# Side-chain edits to a minibinder against a Natronoarchaeaceae acetyltransferase

The starting design was a 93-residue minibinder that sat against its target, a GNAT-family acetyltransferase from Natronoarchaeaceae, using helix 1, helix 4 and a C-terminal loop. All structures and binding effects described here were computed rather than measured.

Target sequence: MECELPDMAAVTIRDAVPADVEGITRVAEQGWTTAYNEVLDDATIEAALAEWYDPSLTRERIADDDVTYLVAVQGDTVVGYASGAAVDDAVVGLGSIYVLPDHWGEGIGTTLLSEFETRWATHGYNVIQLYALADNDIGQSFYRARGYEAVDTRETDLFGETVTDRQYRKELQERKQPTQ

Starting design: SEIRKEKAKAIKALKPMLRLLELKENDEKVIKQIKEDIKAIKKKEFKERVEDIFKKFKEVLKKLKDGAGDAEEKRREAMAEIRTFKFQLLFRQ

Predicted starting complex, target first:
Amino acid sequence: MECELPDMAAVTIRDAVPADVEGITRVAEQGWTTAYNEVLDDATIEAALAEWYDPSLTRERIADDDVTYLVAVQGDTVVGYASGAAVDDAVVGLGSIYVLPDHWGEGIGTTLLSEFETRWATHGYNVIQLYALADNDIGQSFYRARGYEAVDTRETDLFGETVTDRQYRKELQERKQPTQ
Amino acid sequence: SEIRKEKAKAIKALKPMLRLLELKENDEKVIKQIKEDIKAIKKKEFKERVEDIFKKFKEVLKKLKDGAGDAEEKRREAMAEIRTFKFQLLFRQ
Repeated sequence: MECELPDMAAVTIRDAVPADVEGITRVAEQGWTTAYNEVLDDATIEAALAEWYDPSLTRERIADDDVTYLVAVQGDTVVGYASGAAVDDAVVGLGSIYVLPDHWGEGIGTTLLSEFETRWATHGYNVIQLYALADNDIGQSFYRARGYEAVDTRETDLFGETVTDRQYRKELQERKQPTQ
Repeated sequence: SEIRKEKAKAIKALKPMLRLLELKENDEKVIKQIKEDIKAIKKKEFKERVEDIFKKFKEVLKKLKDGAGDAEEKRREAMAEIRTFKFQLLFRQ
């Protein structure tokens, strides 16, 4: 039994380029607003977007050889992104991952995360770590479903708002390549 | 914003240190430029953290030149410290 395939353009994962900055910003704005509007004050969301998603900082991350910055693209539209970098010997940090809310449930976040993990595992990295707010049920569920486990909890200040932050970790397995 | 400018200054100083450690190179022109880039950092906590890293970076370069038995371990430790702070500057407040 075969499923009916959609006529729509497929989603492609690729390295970000500077032309993607506007699309990345739009994904971040919608992703943050939708994910955190019941969790953080509006002022905190606005401050984080202004500080962390300034176009010049995003362009700097994309240009940095030590950063993996991936976009998910459907047609000409950026519909998601993931980014991060090494934080220790054989440990990589996922700095952020977001998908346009209208595209949630389509497997795009899973595909982005899997590609990020595969690239770092191929380069000898054994552990991926990230932080998620304790009150972000959607995000934590997403990571737990993908084999991440909470390993630490801390309170921190987010632009003047006290939040509880959880560190998640997953051990990466290198993808074996046939030797034949 | 002024914080974003200060982050950029810190990153500018860190990147060549990481590069020289990765390549195991001792390039005096690059090191002199790193010193100047550190002076340009105005935010005290960034400057102090980068200065501490720079000190350890120079010690590692000396260990590598001298063939010290712990040079490779100290190189990896210094690189990890640089990567950690750079990650914080790029992805967190």

On binder helix 1, R4 and K7 formed salt bridges with target D54 and E51, respectively. Helix 4 lay along the target strand carrying A85 to D88, with binder K86 paired to target D64 and D66. In the binder's terminal loop, F91 fitted among target R61, V67, S83, G84 and G95, and R92 paired with target D165. Each variant was compared with the parent sequence, meaning the best design up to that point.

## 1. S1Y

S1Y, at the binder's N-terminus, left predicted binding about the same. The serine had only grazed target E51, and the tyrosine found no lasting partner despite its longer reach. The edit was not kept.

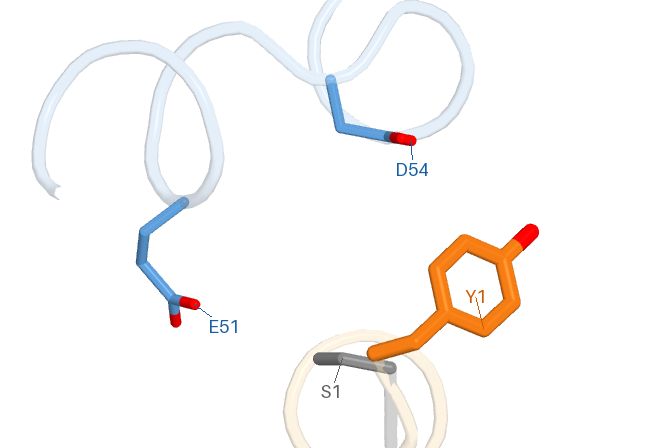
S1Y near target E51 and D54, with the old side chain in gray, the new one in orange and target residues in blue. Each close-up shows one of several predicted models, with close polar atoms joined by dashes; the text follows the consensus of the predictions, so the two can differ.

## 2. F87Y

The predicted effect of F87Y, in helix 4, was neutral. The phenylalanine had rested on target strand residues A85, V87, G93 and G95. Tyrosine still covered A85, V87 and G93 and made a hydrogen bond to the backbone of G95. That bond may only have repaid the cost of taking a hydroxyl out of water. The parent sequence kept F87.

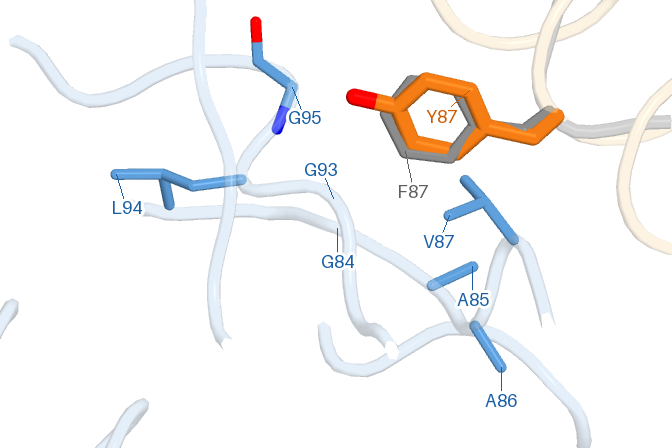
F87Y against target A85, V87, G93 and G95.

## 3. F87V

Shrinking the same side chain with F87V was expected neither to help nor to hurt. Of the ring's target partners, valine reached only A85. Elsewhere, binder K15 and R83 gained salt bridges to target E60 and D66, respectively, while binder A80 lost contact with target D88 and R83 with target A86. These gains and losses may have balanced, and the variant was set aside.

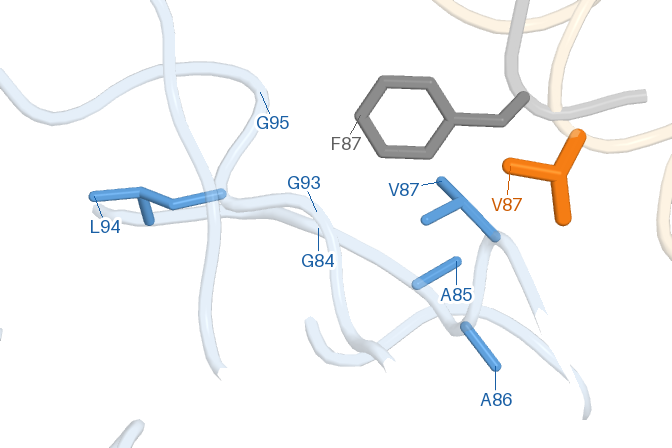
F87V beside the target strands carrying A85, V87, G93 and G95.

## 4. L18N

The helix 1 variant L18N was predicted to bind about as tightly as the parent sequence. Leucine had brushed target D66, and the smaller, polar asparagine made no consistent contact, so there was probably little to lose. Leucine stayed.

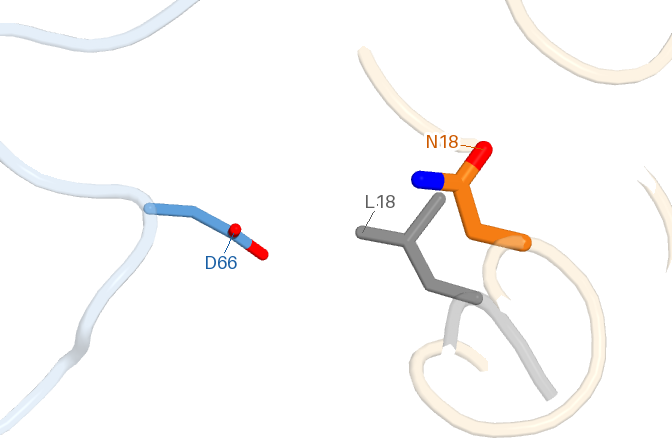
L18N near target D66.

## 5. R83W

R83W, in helix 4, made no appreciable difference to predicted binding. Arginine had lain against target A86 and V87, and tryptophan extended that contact to D88 and D89. These acidic residues are unlikely to reward a large hydrophobic ring, which may be why wider coverage brought no gain. The edit was dropped.

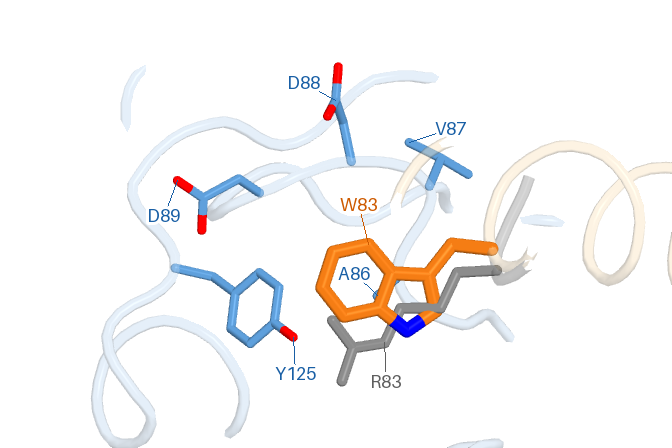
R83W with target A86, V87, D88, D89 and Y125.

## 6. R4K

Predicted binding was essentially unchanged by R4K, in helix 1. Lysine preserved both the close contact and the salt bridge with target D54, but lost arginine's hydrogen bond to the backbone of target A50. That bond apparently contributed little. The parent sequence stayed as it was.

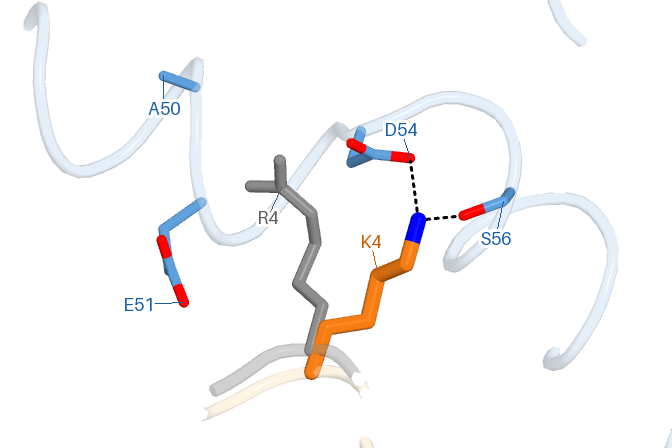
R4K near target A50, E51, D54 and S56.

## 7. L90R

The L90R variant, edited at the end of helix 4, was predicted to bind more weakly. Leucine had leaned on target R61 and hydrogen-bonded to it through the backbone. The variant could not be placed reliably on the target, so its contacts were unknown. One plausible cause was repulsion between the new positive charge and target R61. The edit was rejected.

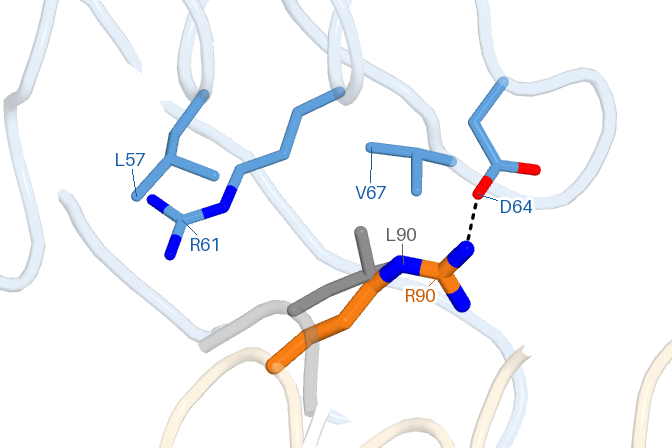
L90R with target L57, R61, D64 and V67.

## 8. F91W

F91W, in the C-terminal loop, had a large positive predicted effect. Tryptophan retained the phenylalanine's contacts with target R61, V67, S83, G84 and G95, reached A85 as well, and formed a hydrogen bond to S83. Binder F87 meanwhile gave up its own contact with target A85.

The small residues on these target strands probably left room that the larger indole ring filled more completely, and its NH offered a hydrogen-bond donor that phenylalanine lacks. This variant became the parent sequence.

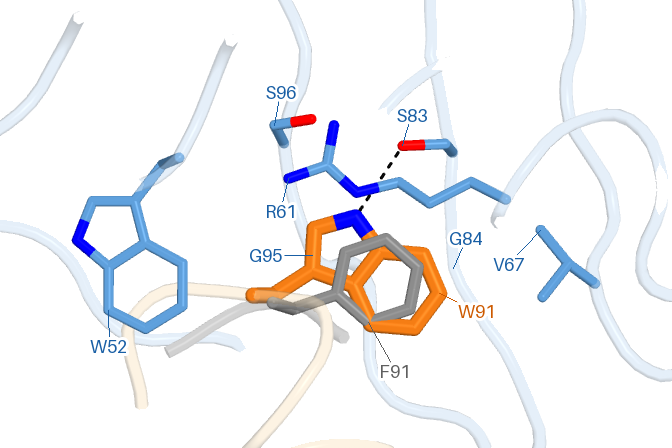
F91W among target R61, V67, S83, G84 and G95.

## 9. L89K

L89K, in helix 4, was expected to hurt binding severely. Leucine had made only glancing contact with target W52 and L57, and no dependable bound arrangement emerged for the lysine variant. Such light contacts did not explain so large a loss. A charge may have been poorly tolerated beside these hydrophobic target residues, or leucine may have supported the binder's own fold. The parent sequence retained L89.

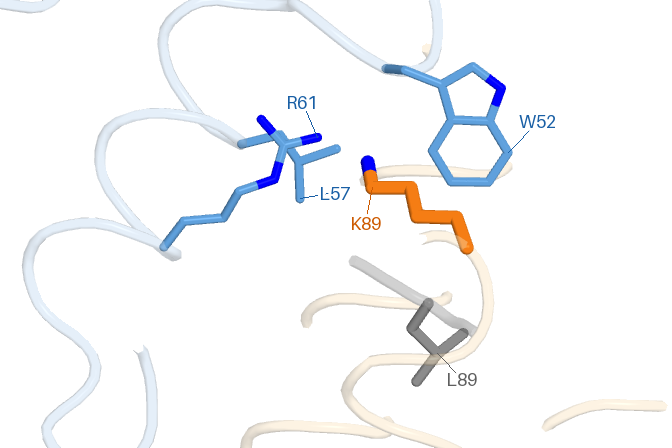
L89K near target W52, L57 and R61, with the variant laid onto the pose of the parent sequence.

## 10. F87I

With F87I in helix 4, the design was predicted to bind far more weakly. Phenylalanine had covered target V87, G93 and G95, whereas the variant's position on the target was uncertain.

Loss of the ring or branching near the backbone could not be the whole reason, since valine shares both features and had been tolerated. However, valine was tried before F91W was adopted, so the nearby tryptophan may have made this position less forgiving. The contacts did not settle the question, and binder F87 was kept.

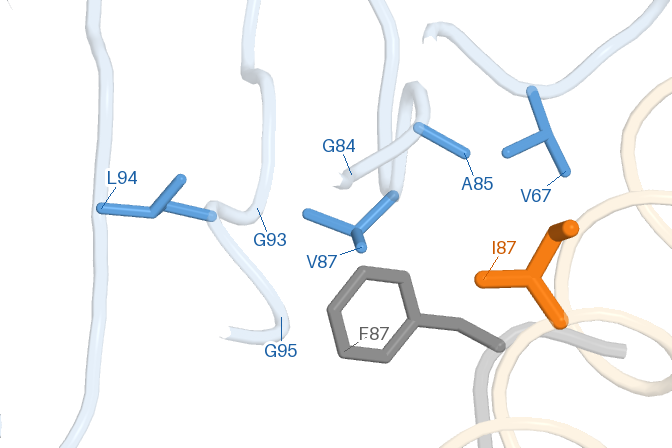
F87I with target V67, A85, V87, G93 and G95.

## 11. L90Y

The L90Y variant, edited at the end of helix 4, was predicted to bind far more tightly. Leucine had engaged only target R61. Tyrosine preserved that contact and its backbone hydrogen bond, spread across target L57, E60, D64 and V67, and hydrogen-bonded to D64. Binder R92 also came to rest on target L158.

Tyrosine probably suited this mixed surface because its uncharged ring could cover nonpolar atoms while its hydroxyl met a carboxylate. Arginine, though also large, had brought a like charge to target R61. L90Y joined F91W in the parent sequence.

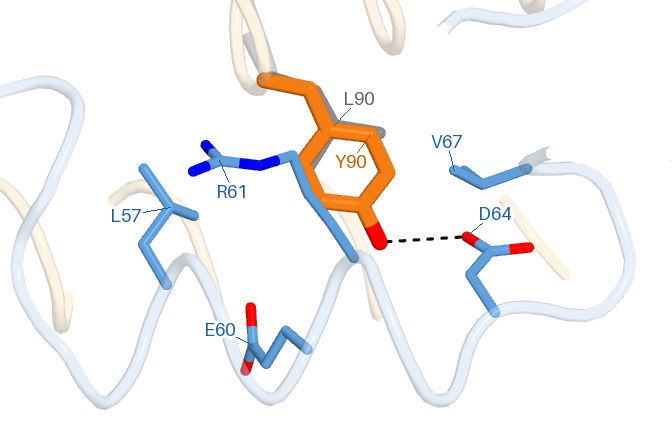
L90Y among target L57, E60, R61, D64 and V67.

## 12. R76K

R76K, in helix 4, had a neutral predicted effect. Arginine had rested against target D89, and lysine formed a salt bridge with it instead. Ion pairs at the rim of an interface compete with water, which may be why this one added nothing. The edit was not carried forward.

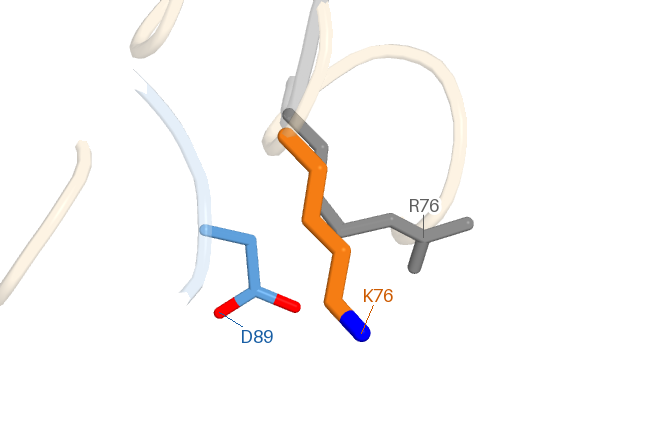
R76K beside target D89.

## 13. Q93I

Changing the binder's last residue with Q93I left expected binding much as it was. Glutamine had touched target Y131, whereas the isoleucine variant made a backbone hydrogen bond to target W52. The exchange suggested an adaptable chain end that depended little on its side chain. The parent sequence kept Q93.

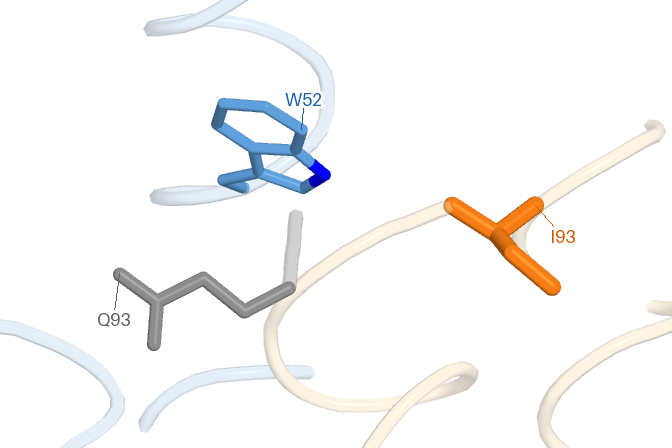
Q93I near target W52, with the old binder laid onto the new pose.

## 14. R4V

R4V, in helix 1, was expected to help binding. In the parent sequence, arginine had contacted target D54 and S56 and formed a salt bridge with D54. Valine kept only a nonionic contact with D54, while neighbouring binder I3 settled against target E51.

A compact side chain may have let helix 1 sit more snugly, outweighing the lost ion pair. This would fit the neutral result for lysine, which is still long and charged, although it was tried in an earlier background. R4V was added to the parent sequence.

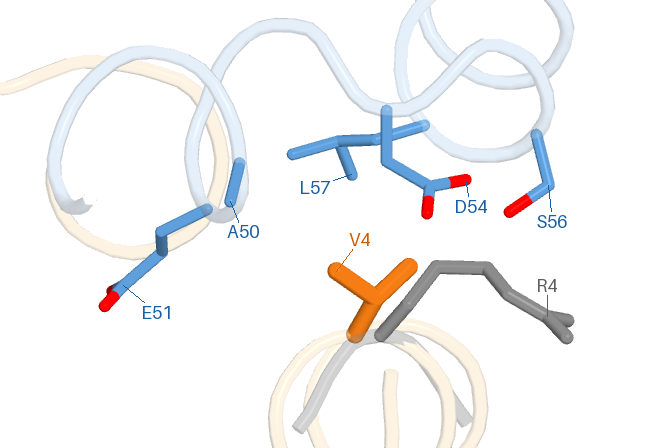
R4V near target A50, E51, D54, S56 and L57.

## 15. E25L

No real change in binding was predicted for E25L, in the loop after helix 1. Neither glutamate nor leucine held a persistent contact with the target, so the added hydrophobic surface presumably had nothing to cover. The variant was not adopted.

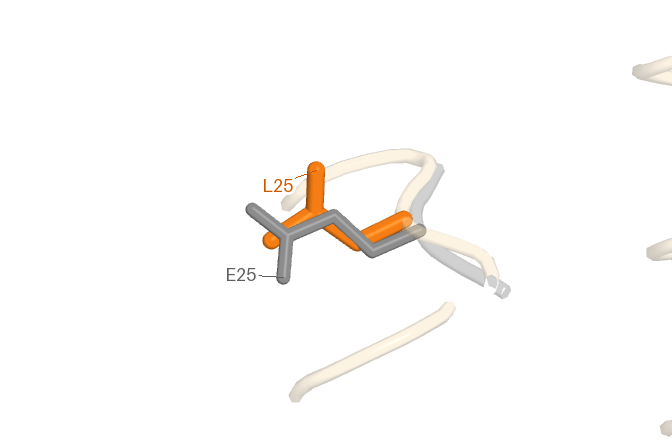
E25L, with no target residue close enough to be drawn.

## 16. R76T

The helix 4 variant R76T was predicted to bind about as well as the parent sequence. Arginine's contact with target D89 dwindled to a light touch with the shorter threonine, while binder T84 gained a hydrogen bond to the backbone of target V87. Together with R76K, this suggested that neither length nor charge was critical here. Arginine remained.

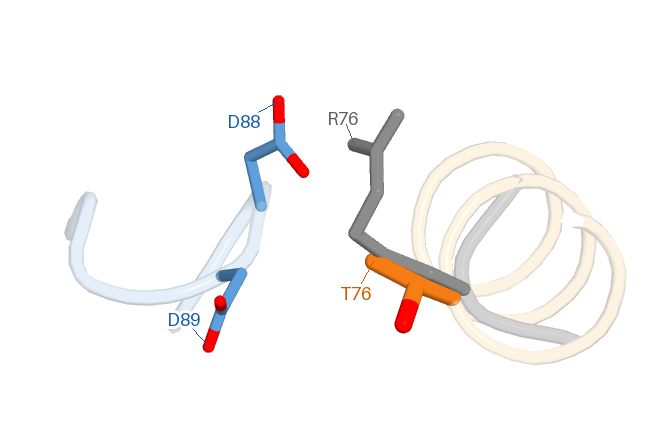
R76T near target D88 and D89.

## 17. R92K

R92K, in the C-terminal loop, was expected to make little difference. Like arginine, lysine lay against target W52 and L158 and formed a salt bridge with D165, and it also reached target W32. Either residue could apparently supply a nonpolar stem for the hydrophobic neighbours and a positive tip for the aspartate. The parent sequence was unchanged.

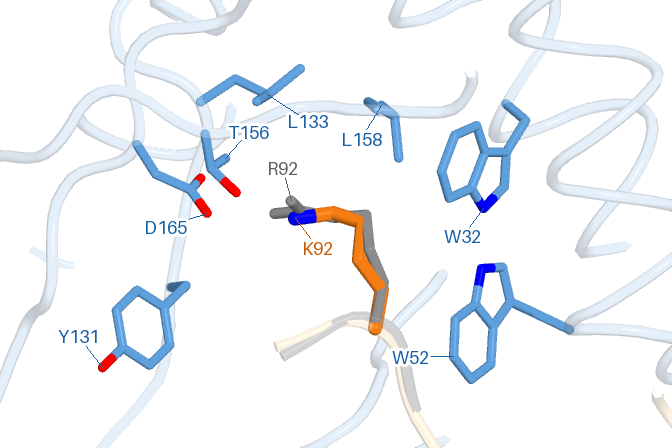
R92K among target W32, W52, L158 and D165.

## The best design and what the predictions favored

The best design was R4V/L90Y/F91W, which was predicted to bind far more tightly than the starting design.

Final sequence: SEIVKEKAKAIKALKPMLRLLELKENDEKVIKQIKEDIKAIKKKEFKERVEDIFKKFKEVLKKLKDGAGDAEEKRREAMAEIRTFKFQLYWRQ

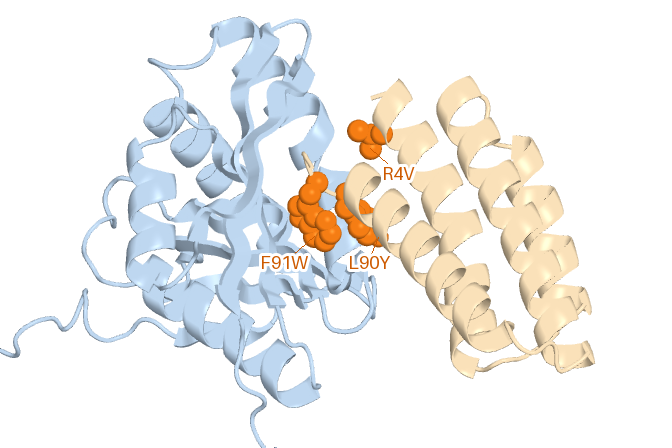
The whole final complex, with the target in pale blue, the binder in pale orange and the side chains changed by R4V/L90Y/F91W as orange spheres.

The predictions chiefly favored large aromatic side chains able to form hydrogen bonds at binder positions 90 and 91. Tyrosine at 90 covered the target surface around R61 and bonded to D64, while tryptophan at 91 lay over small target strand residues and bonded to S83. At binder position 4, compact valine was preferred to arginine, even at the cost of a salt bridge.

Around this core, positive side chains matched the target's acidic surface: binder K7 paired with target E51, K15 with E60, K86 with D64 and D66, and R92 with D165. None of these charges was removed, so their individual worth remained untested. The edits tried at binder positions 1, 18, 25, 76, 83 and 93 made little predicted difference.

The predictions argued against arginine at binder position 90, lysine in place of leucine at 89 and, at least alongside W91, isoleucine in place of phenylalanine at 87. They favored keeping these positions uncharged, with leucine at 89 and aromatic rings at 87, 90 and 91.